Designing a minibinder against a Rhodococcus hoagii GXWXG protein

The target is a GXWXG protein from Rhodococcus hoagii, or possibly one domain of it.

Target sequence: MNVRDEVAALRARTDRIDPRELDSIWDRLAPCRPVDLIGYRWRGFDFDTGHRTSGLLRRAHWYGKAFASESDVQPLLCRSEDGQLFSDIGTGHGEASLWEVVFRGEVTATMVYDGMPVFDHFKKVDDDTVIGVMNGKGTLVFDGGEHFWFGLERDVAL

The site is a set of strands and neighbouring loops. On the target, W99, V101, V112 and F119 offer hydrophobic surface, with the acidic E70, E100 and D114 nearby.

The starting binder has 73 residues: MEGYTLFVALAKHEDPSKPPLLVLVNAPKDATEEELRKLMEEALEEAGVENYYIAKILGGDPPKTIPELKKER

The predicted pose of the binder on its target:
Amino acid sequence: MNVRDEVAALRARTDRIDPRELDSIWDRLAPCRPVDLIGYRWRGFDFDTGHRTSGLLRRAHWYGKAFASESDVQPLLCRSEDGQLFSDIGTGHGEASLWEVVFRGEVTATMVYDGMPVFDHFKKVDDDTVIGVMNGKGTLVFDGGEHFWFGLERDVAL
Amino acid sequence: MEGYTLFVALAKHEDPSKPPLLVLVNAPKDATEEELRKLMEEALEEAGVENYYIAKILGGDPPKTIPELKKER
């Protein structure tokens, strides 16, 4: 089974996912470049590993992220009750920027929050899908010693 | 790991037209600059990154200065 099919299978899972399954998949993904993300709005999804961030994003009605340029990233596009998208700048203490970062032995595109030490590293599943892993300082990002794992699907051009 | 935190560095290419990189390492909170630089240089080597040097170690905290550092040479 190729890694693209394995990701699709994890997205269809109805039981708790062991984060080590995601670590194994991550190692086989291609590095993501900033150019792979820029120019688009991306719809977010997560993996049910039990990480508290899933609940936080659900309560905030998180839709996804938009990457207008390396210096103009909206990490927390959320849906209001009237169905409109807005950029939440309270939760992330501002917005974000996009960098190339050395992580786990390779260089990959990473979103960095402007106002807190949180780093979302990305690797490619294909042109329309990336997997993200949230990194950063201790209790801000880790739950039981585990990273938060999520994904983005390409939505619309900006 | 207790007593460890994340440190961030700006790495620049020897050719100033090349884009900068960030390097992230987990290290003891009391790590010296020399110890951090060594870990960060090892991380660059592990990633196969050549011709970059550690230009600035950011400690643990200043994410709001990172976009501005992208503009520095």

Its second strand pairs with the target's backbone at E100 and V102, while its first strand and both helices add side-chain contacts. All structures and binding outcomes here are computed predictions, with nothing measured. Each trial mutates the best design so far, called the reference, and is compared with it.

What is the expected effect of G60E+L69F? The binder's loop residue G60 only grazes target P117 and K137, and L69, in the second helix, grazes target W99. The pair is expected to leave binding about the same, so the reference stands. E60 makes a backbone hydrogen bond to K137 and F69 rests on W99, but binder I66 loses W99, so gains and losses may cancel.

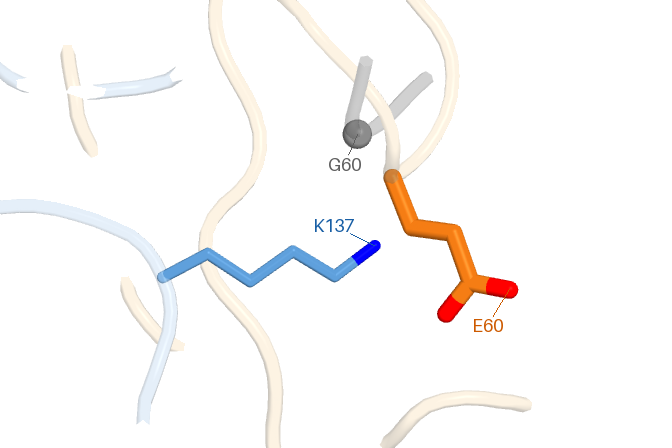
G60E beside target K137, with the old side chain gray, the new one orange and target residues blue. Here and below, any dashes link polar atoms that lie close in one sampled model; a bond that most other predictions lack is treated as absent in the text.

Is L44I deleterious? Binder L44, in the first helix, hardly reaches target V102. Yes, it is predicted to be severely deleterious and is dropped. I44 is just as marginal to V102, so the contacts don't explain the loss. Isoleucine branches close to the backbone, which may suit this helix or its packing poorly.

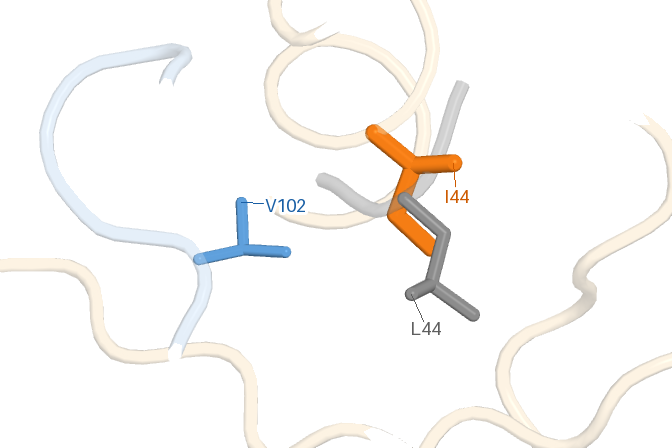
L44I near target V102.

Does P62W favour or disfavour binding? P62, in the binder's second helix, has no stable contact with the target. The mutation is predicted to favour binding, and this design becomes the reference. W62 lies against target P117 and F119, where its broad ring probably covers hydrophobic surface that proline could not reach. Other contacts rearrange too: binder I66 moves from target W99 to D114, binder K70 switches its salt bridge from target E70 to D114, and binder R73 gains a hydrogen bond to the backbone of target E70.

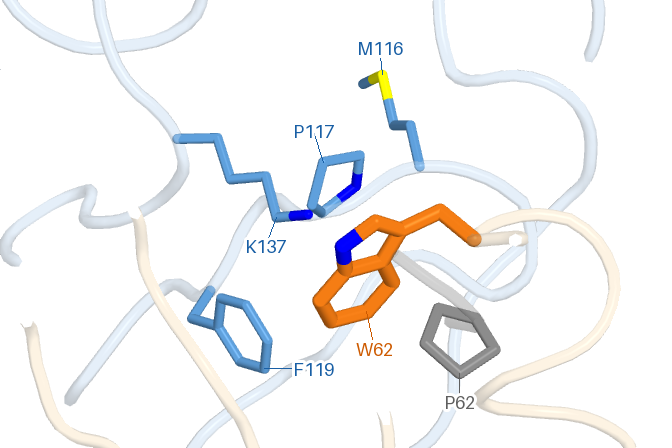
P62W with target M116, P117, F119 and K137.

Is binding preserved with R73K? The binder's last residue, R73, hydrogen bonds to the backbone of target E70 and L98 and leans on E70 and W99. Yes, predicted binding is essentially preserved, and the reference is unchanged. K73 makes no lasting contact, while binder P63 picks up target M116 and P117. The arginine's contacts seem dispensable, or at least replaceable.

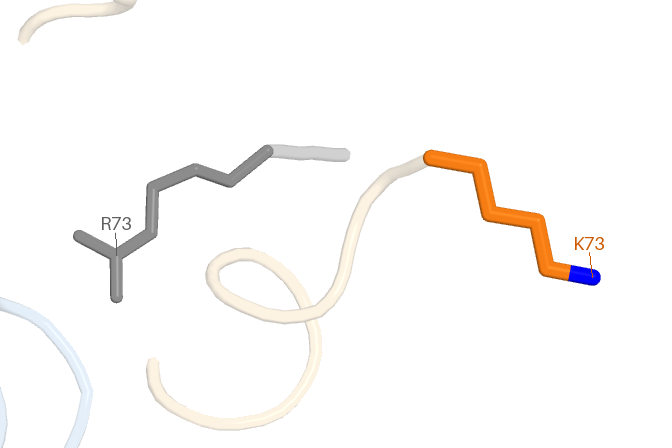
R73K, with the old binder overlaid on the new pose and no target residue close enough to draw.

Is binding better after I66L, or not? I66, in the binder's second helix, sits against target V112 and D114. It is predicted to be about the same, so isoleucine stays. L66 keeps V112 and lets go of D114, suggesting that either hydrophobic shape serves here.

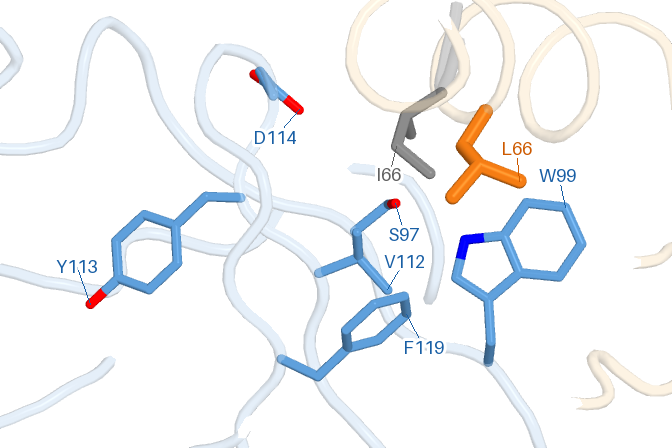
I66L among target S97, W99, V112, Y113, D114 and F119.

What should we expect from L22H+L44I? Binder L22, in the second strand, lies on target W99 and V101 and shares backbone hydrogen bonds with E100 and V102, while binder L44 skims V102. The pair is expected to diminish binding greatly and is discarded. The pose shifts, and H22 keeps the side-chain contacts but loses the bond to E100. I44 still only skims V102. Since L44I alone fares very badly, this trial says little about histidine.

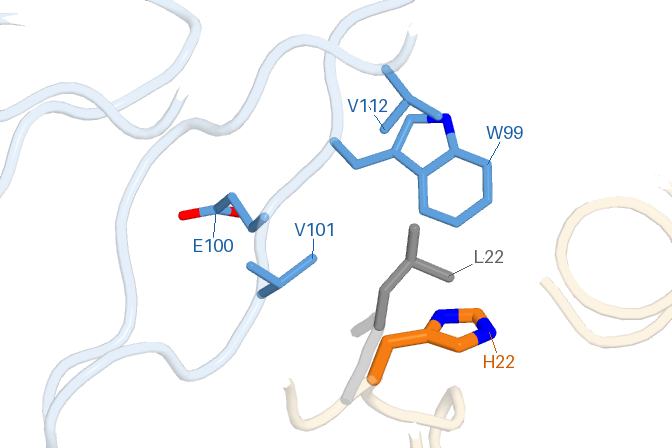
L22H with target W99, E100, V101 and V112.

Is A43W harmful to binding? A43, in the binder's first helix, just brushes target V102. Yes, the predicted harm is large, and alanine stays. W43 reaches target R104 and G105, and binder A47 gains a backbone hydrogen bond to G105, so the contacts alone don't account for the result. The bulky ring may disturb how the helix sits.

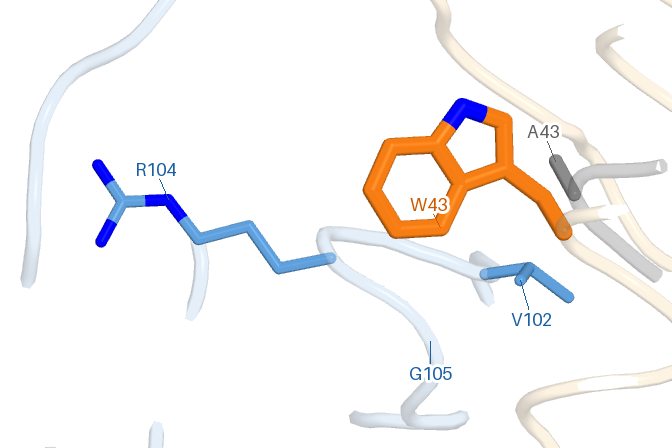
A43W near target V102, R104 and G105.

Does L22H+E46Q work for or against binding? Binder L22 covers target W99 and V101 from the paired strand, and E46, in the first helix, touches target G105. The pair is predicted to work strongly against binding and is not kept. Q46 still touches G105, whereas H22 again loses the backbone bond to E100, and binder L21 slips off E100 too. A polar ring on this hydrophobic patch is the likelier culprit, though neither mutation is tested alone.

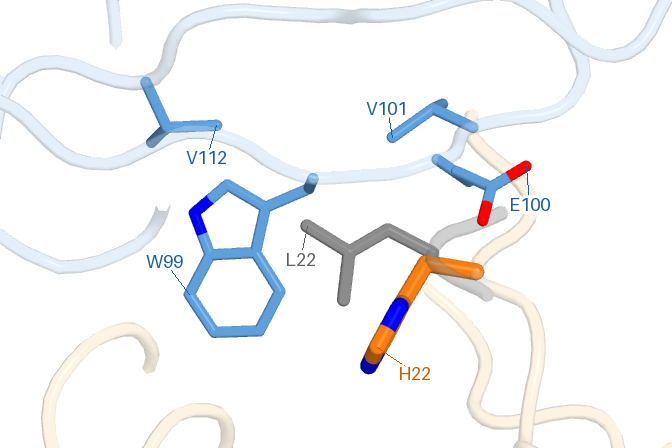
L22H beside target W99, E100, V101 and V112.

Does binding hold up with L6Q? L6, in the binder's first strand, contacts target F119, G136 and K137. No, predicted binding is reduced, and leucine stays. Of those partners Q6 retains only G136. A polar amide is probably a poor substitute for leucine against the F119 ring.

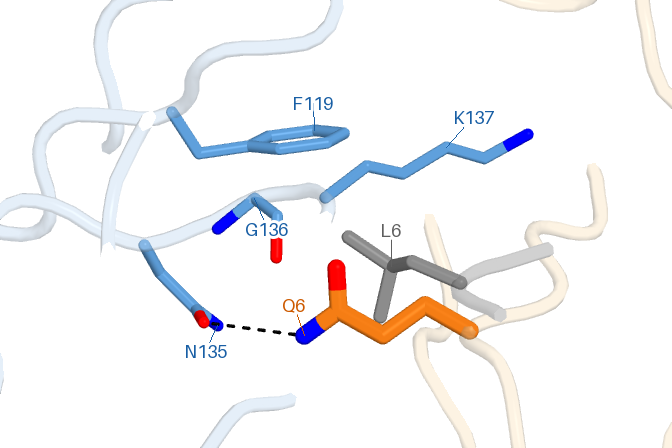
L6Q with target F119, N135, G136 and K137.

Is binding any better after K70N? Binder K70, in the second helix, forms a salt bridge with target D114. Predicted binding is essentially unchanged, so the reference stands. N70 gives up the bridge and settles against target S71 and S97. Either the charge pair contributes little or the new contacts make up for it.

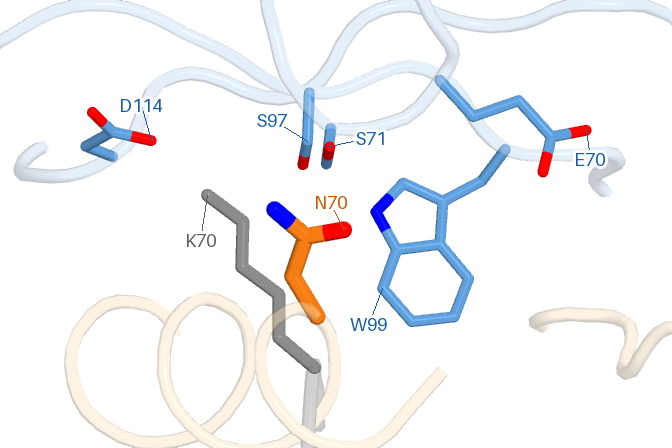
Binder K70N among target E70, S71, S97, W99 and D114.

What effect is expected from L22K+A47R? Binder L22 lies on target W99 and V101, and A47, in the first helix, nestles against target G105 and E106. The pair is expected to weaken binding drastically and is dropped. No reliable pose emerges, so the new contacts are unknown. A charge on the hydrophobic patch or a long side chain replacing alanine could each be responsible.

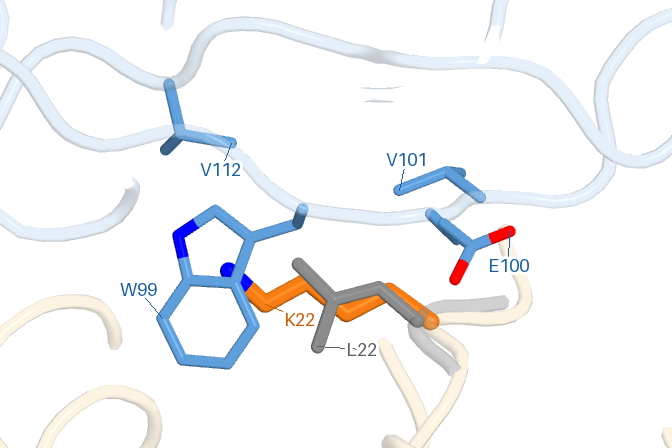
L22K with target W99, E100, V101 and V112.

Is L44M+R73D deleterious? Binder L44 lies at the fringe of target V102, and binder R73 engages target E70, L98 and W99. No, the pair is predicted to be about neutral, and the reference remains. M44 stays at the fringe, while D73 has no persistent contact, much like the earlier lysine. Methionine is hydrophobic and unbranched, so it may fit where isoleucine does not, although it is only tried in this pair.

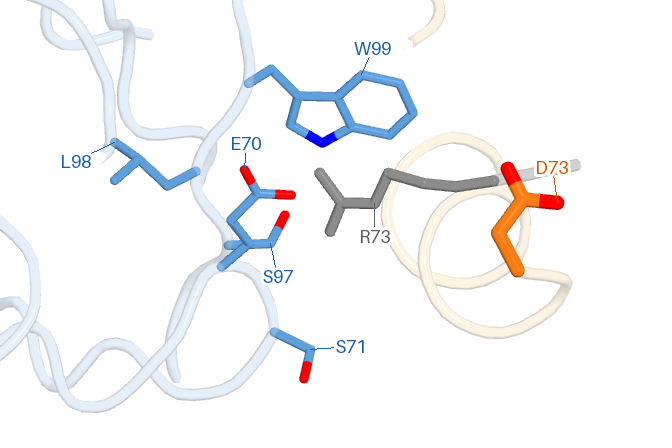
R73D near target E70, S71, S97, L98 and W99.

Does L22A favour or disfavour binding? Binder L22 supplies both backbone pairing with target E100 and V102 and a side chain across W99 and V101. The mutation is predicted to disfavour binding heavily, so leucine stays. A22 keeps the backbone bonds and still touches V101, but no longer reaches W99. This single mutation shows that the side chain matters. Together with the histidine and lysine pairs, it suggests a need for both size and hydrophobicity.

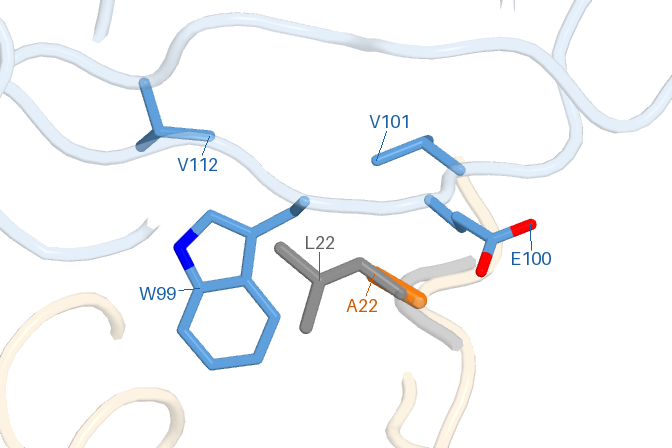
L22A with target W99, E100, V101 and V112.

Is binding preserved with P19K+L21I? The binder's loop residue P19 scarcely touches target E100, and L21, in the second strand, contacts target E100 and V107. Binding is predicted to be preserved and improved, making this the new reference. K19 forms a salt bridge with target E70, while I21 keeps E100 and gives up V107. The charge pair may help, as may isoleucine's preference for strands, but their shares cannot be separated.

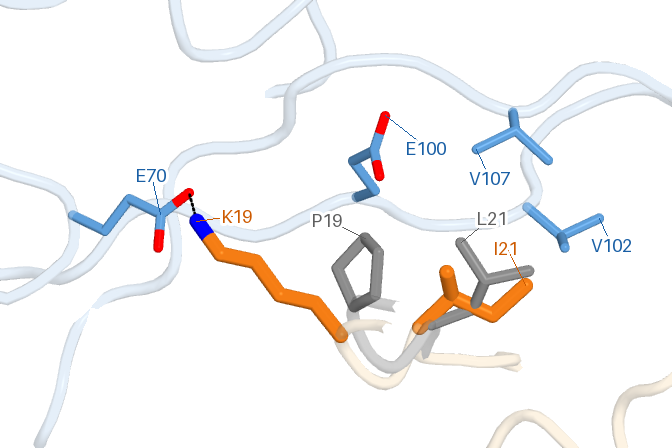
P19K+L21I with target E70, E100, V102 and V107.

Is binding better after L44D, or not? Binder L44 still makes only glancing contact with target V102. It is predicted to be worse, and the mutation is dropped. D44 is equally peripheral, so again the contacts offer no explanation. Aspartate and isoleucine both suit helices less well than leucine and methionine, hinting that this position matters through the binder's own structure.

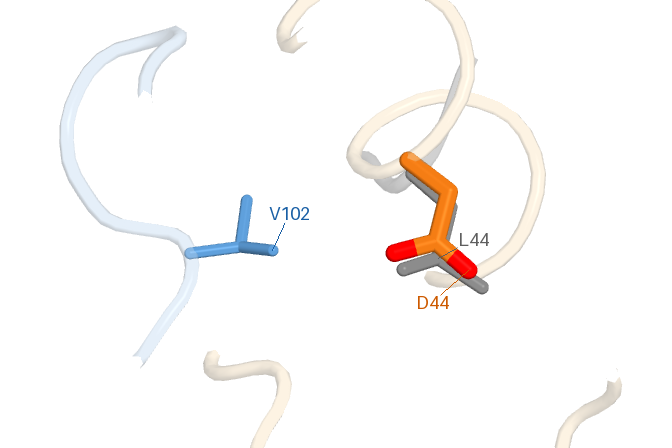
L44D near target V102.

What is the expected effect of L69K? In the reference, binder L69 rests on target W99. The mutation is expected to diminish binding, so leucine is kept. K69 retains W99 and adds a salt bridge to target E70, a hydrogen bond to the L98 backbone, and contacts with S71 and S97. Meanwhile binder I66 loses target V112 and D114, and binder L6 loses K137. The new polar contacts may not repay the disturbed packing and the cost of stripping water from a charge.

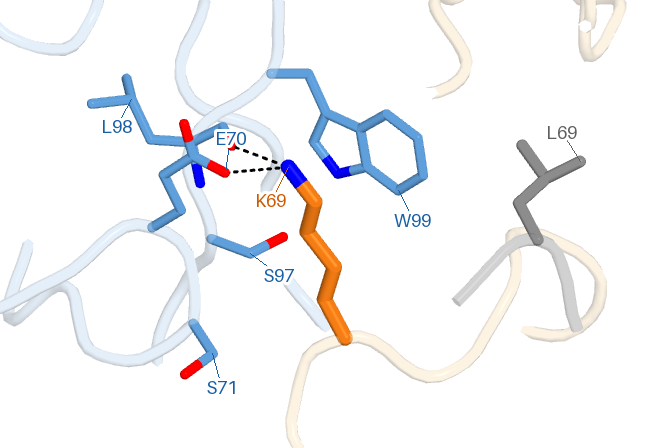
L69K with target E70, S71, S97, L98 and W99, the old binder overlaid on the new pose.

The best design overall carries P62W and P19K+L21I. Its predicted binding is far better than that of the start, and its interface is modelled with confidence.

Final sequence: MEGYTLFVALAKHEDPSKKPILVLVNAPKDATEEELRKLMEEALEEAGVENYYIAKILGGDWPKTIPELKKER

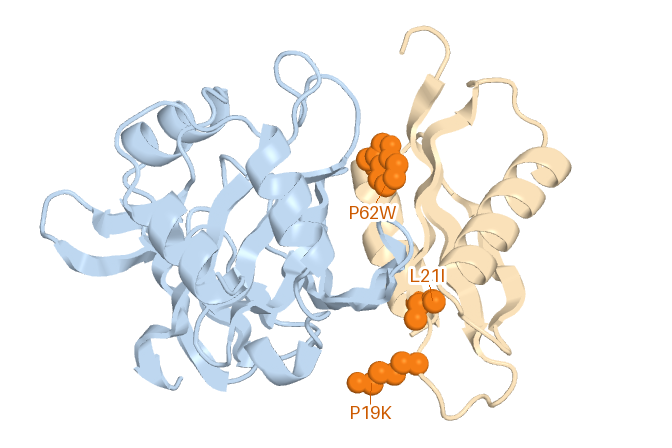
The final complex, target pale blue and binder pale orange, with side chains that differ from the start as orange spheres.

The predictions favour a binder that pairs a strand with the target's backbone at E100 and V102 and covers the hydrophobic surface beside it. Leucine at binder position 22 spans target W99 and V101, and every design replacing it fares far worse. Around target F119, the preference is for leucine at binder position 6 and tryptophan at 62, which also covers target P117. Binder L24 contacts F119 as well, but is never varied.

Toward the edges, lysine at binder position 19, facing target E70, is favoured together with isoleucine at 21. Position 66 accepts isoleucine or leucine against target V112, and 69 appears to prefer a hydrophobic side chain on target W99. Positions 70 and 73 tolerate the polar replacements tried.

The predictions argue against shrinking binder position 22 or making it polar, and against glutamine at 6, tryptophan at 43, isoleucine or aspartate at 44, and lysine at 69. Extra contacts alone are a poor guide on this target, and a binder residue that hardly meets it can still matter a great deal.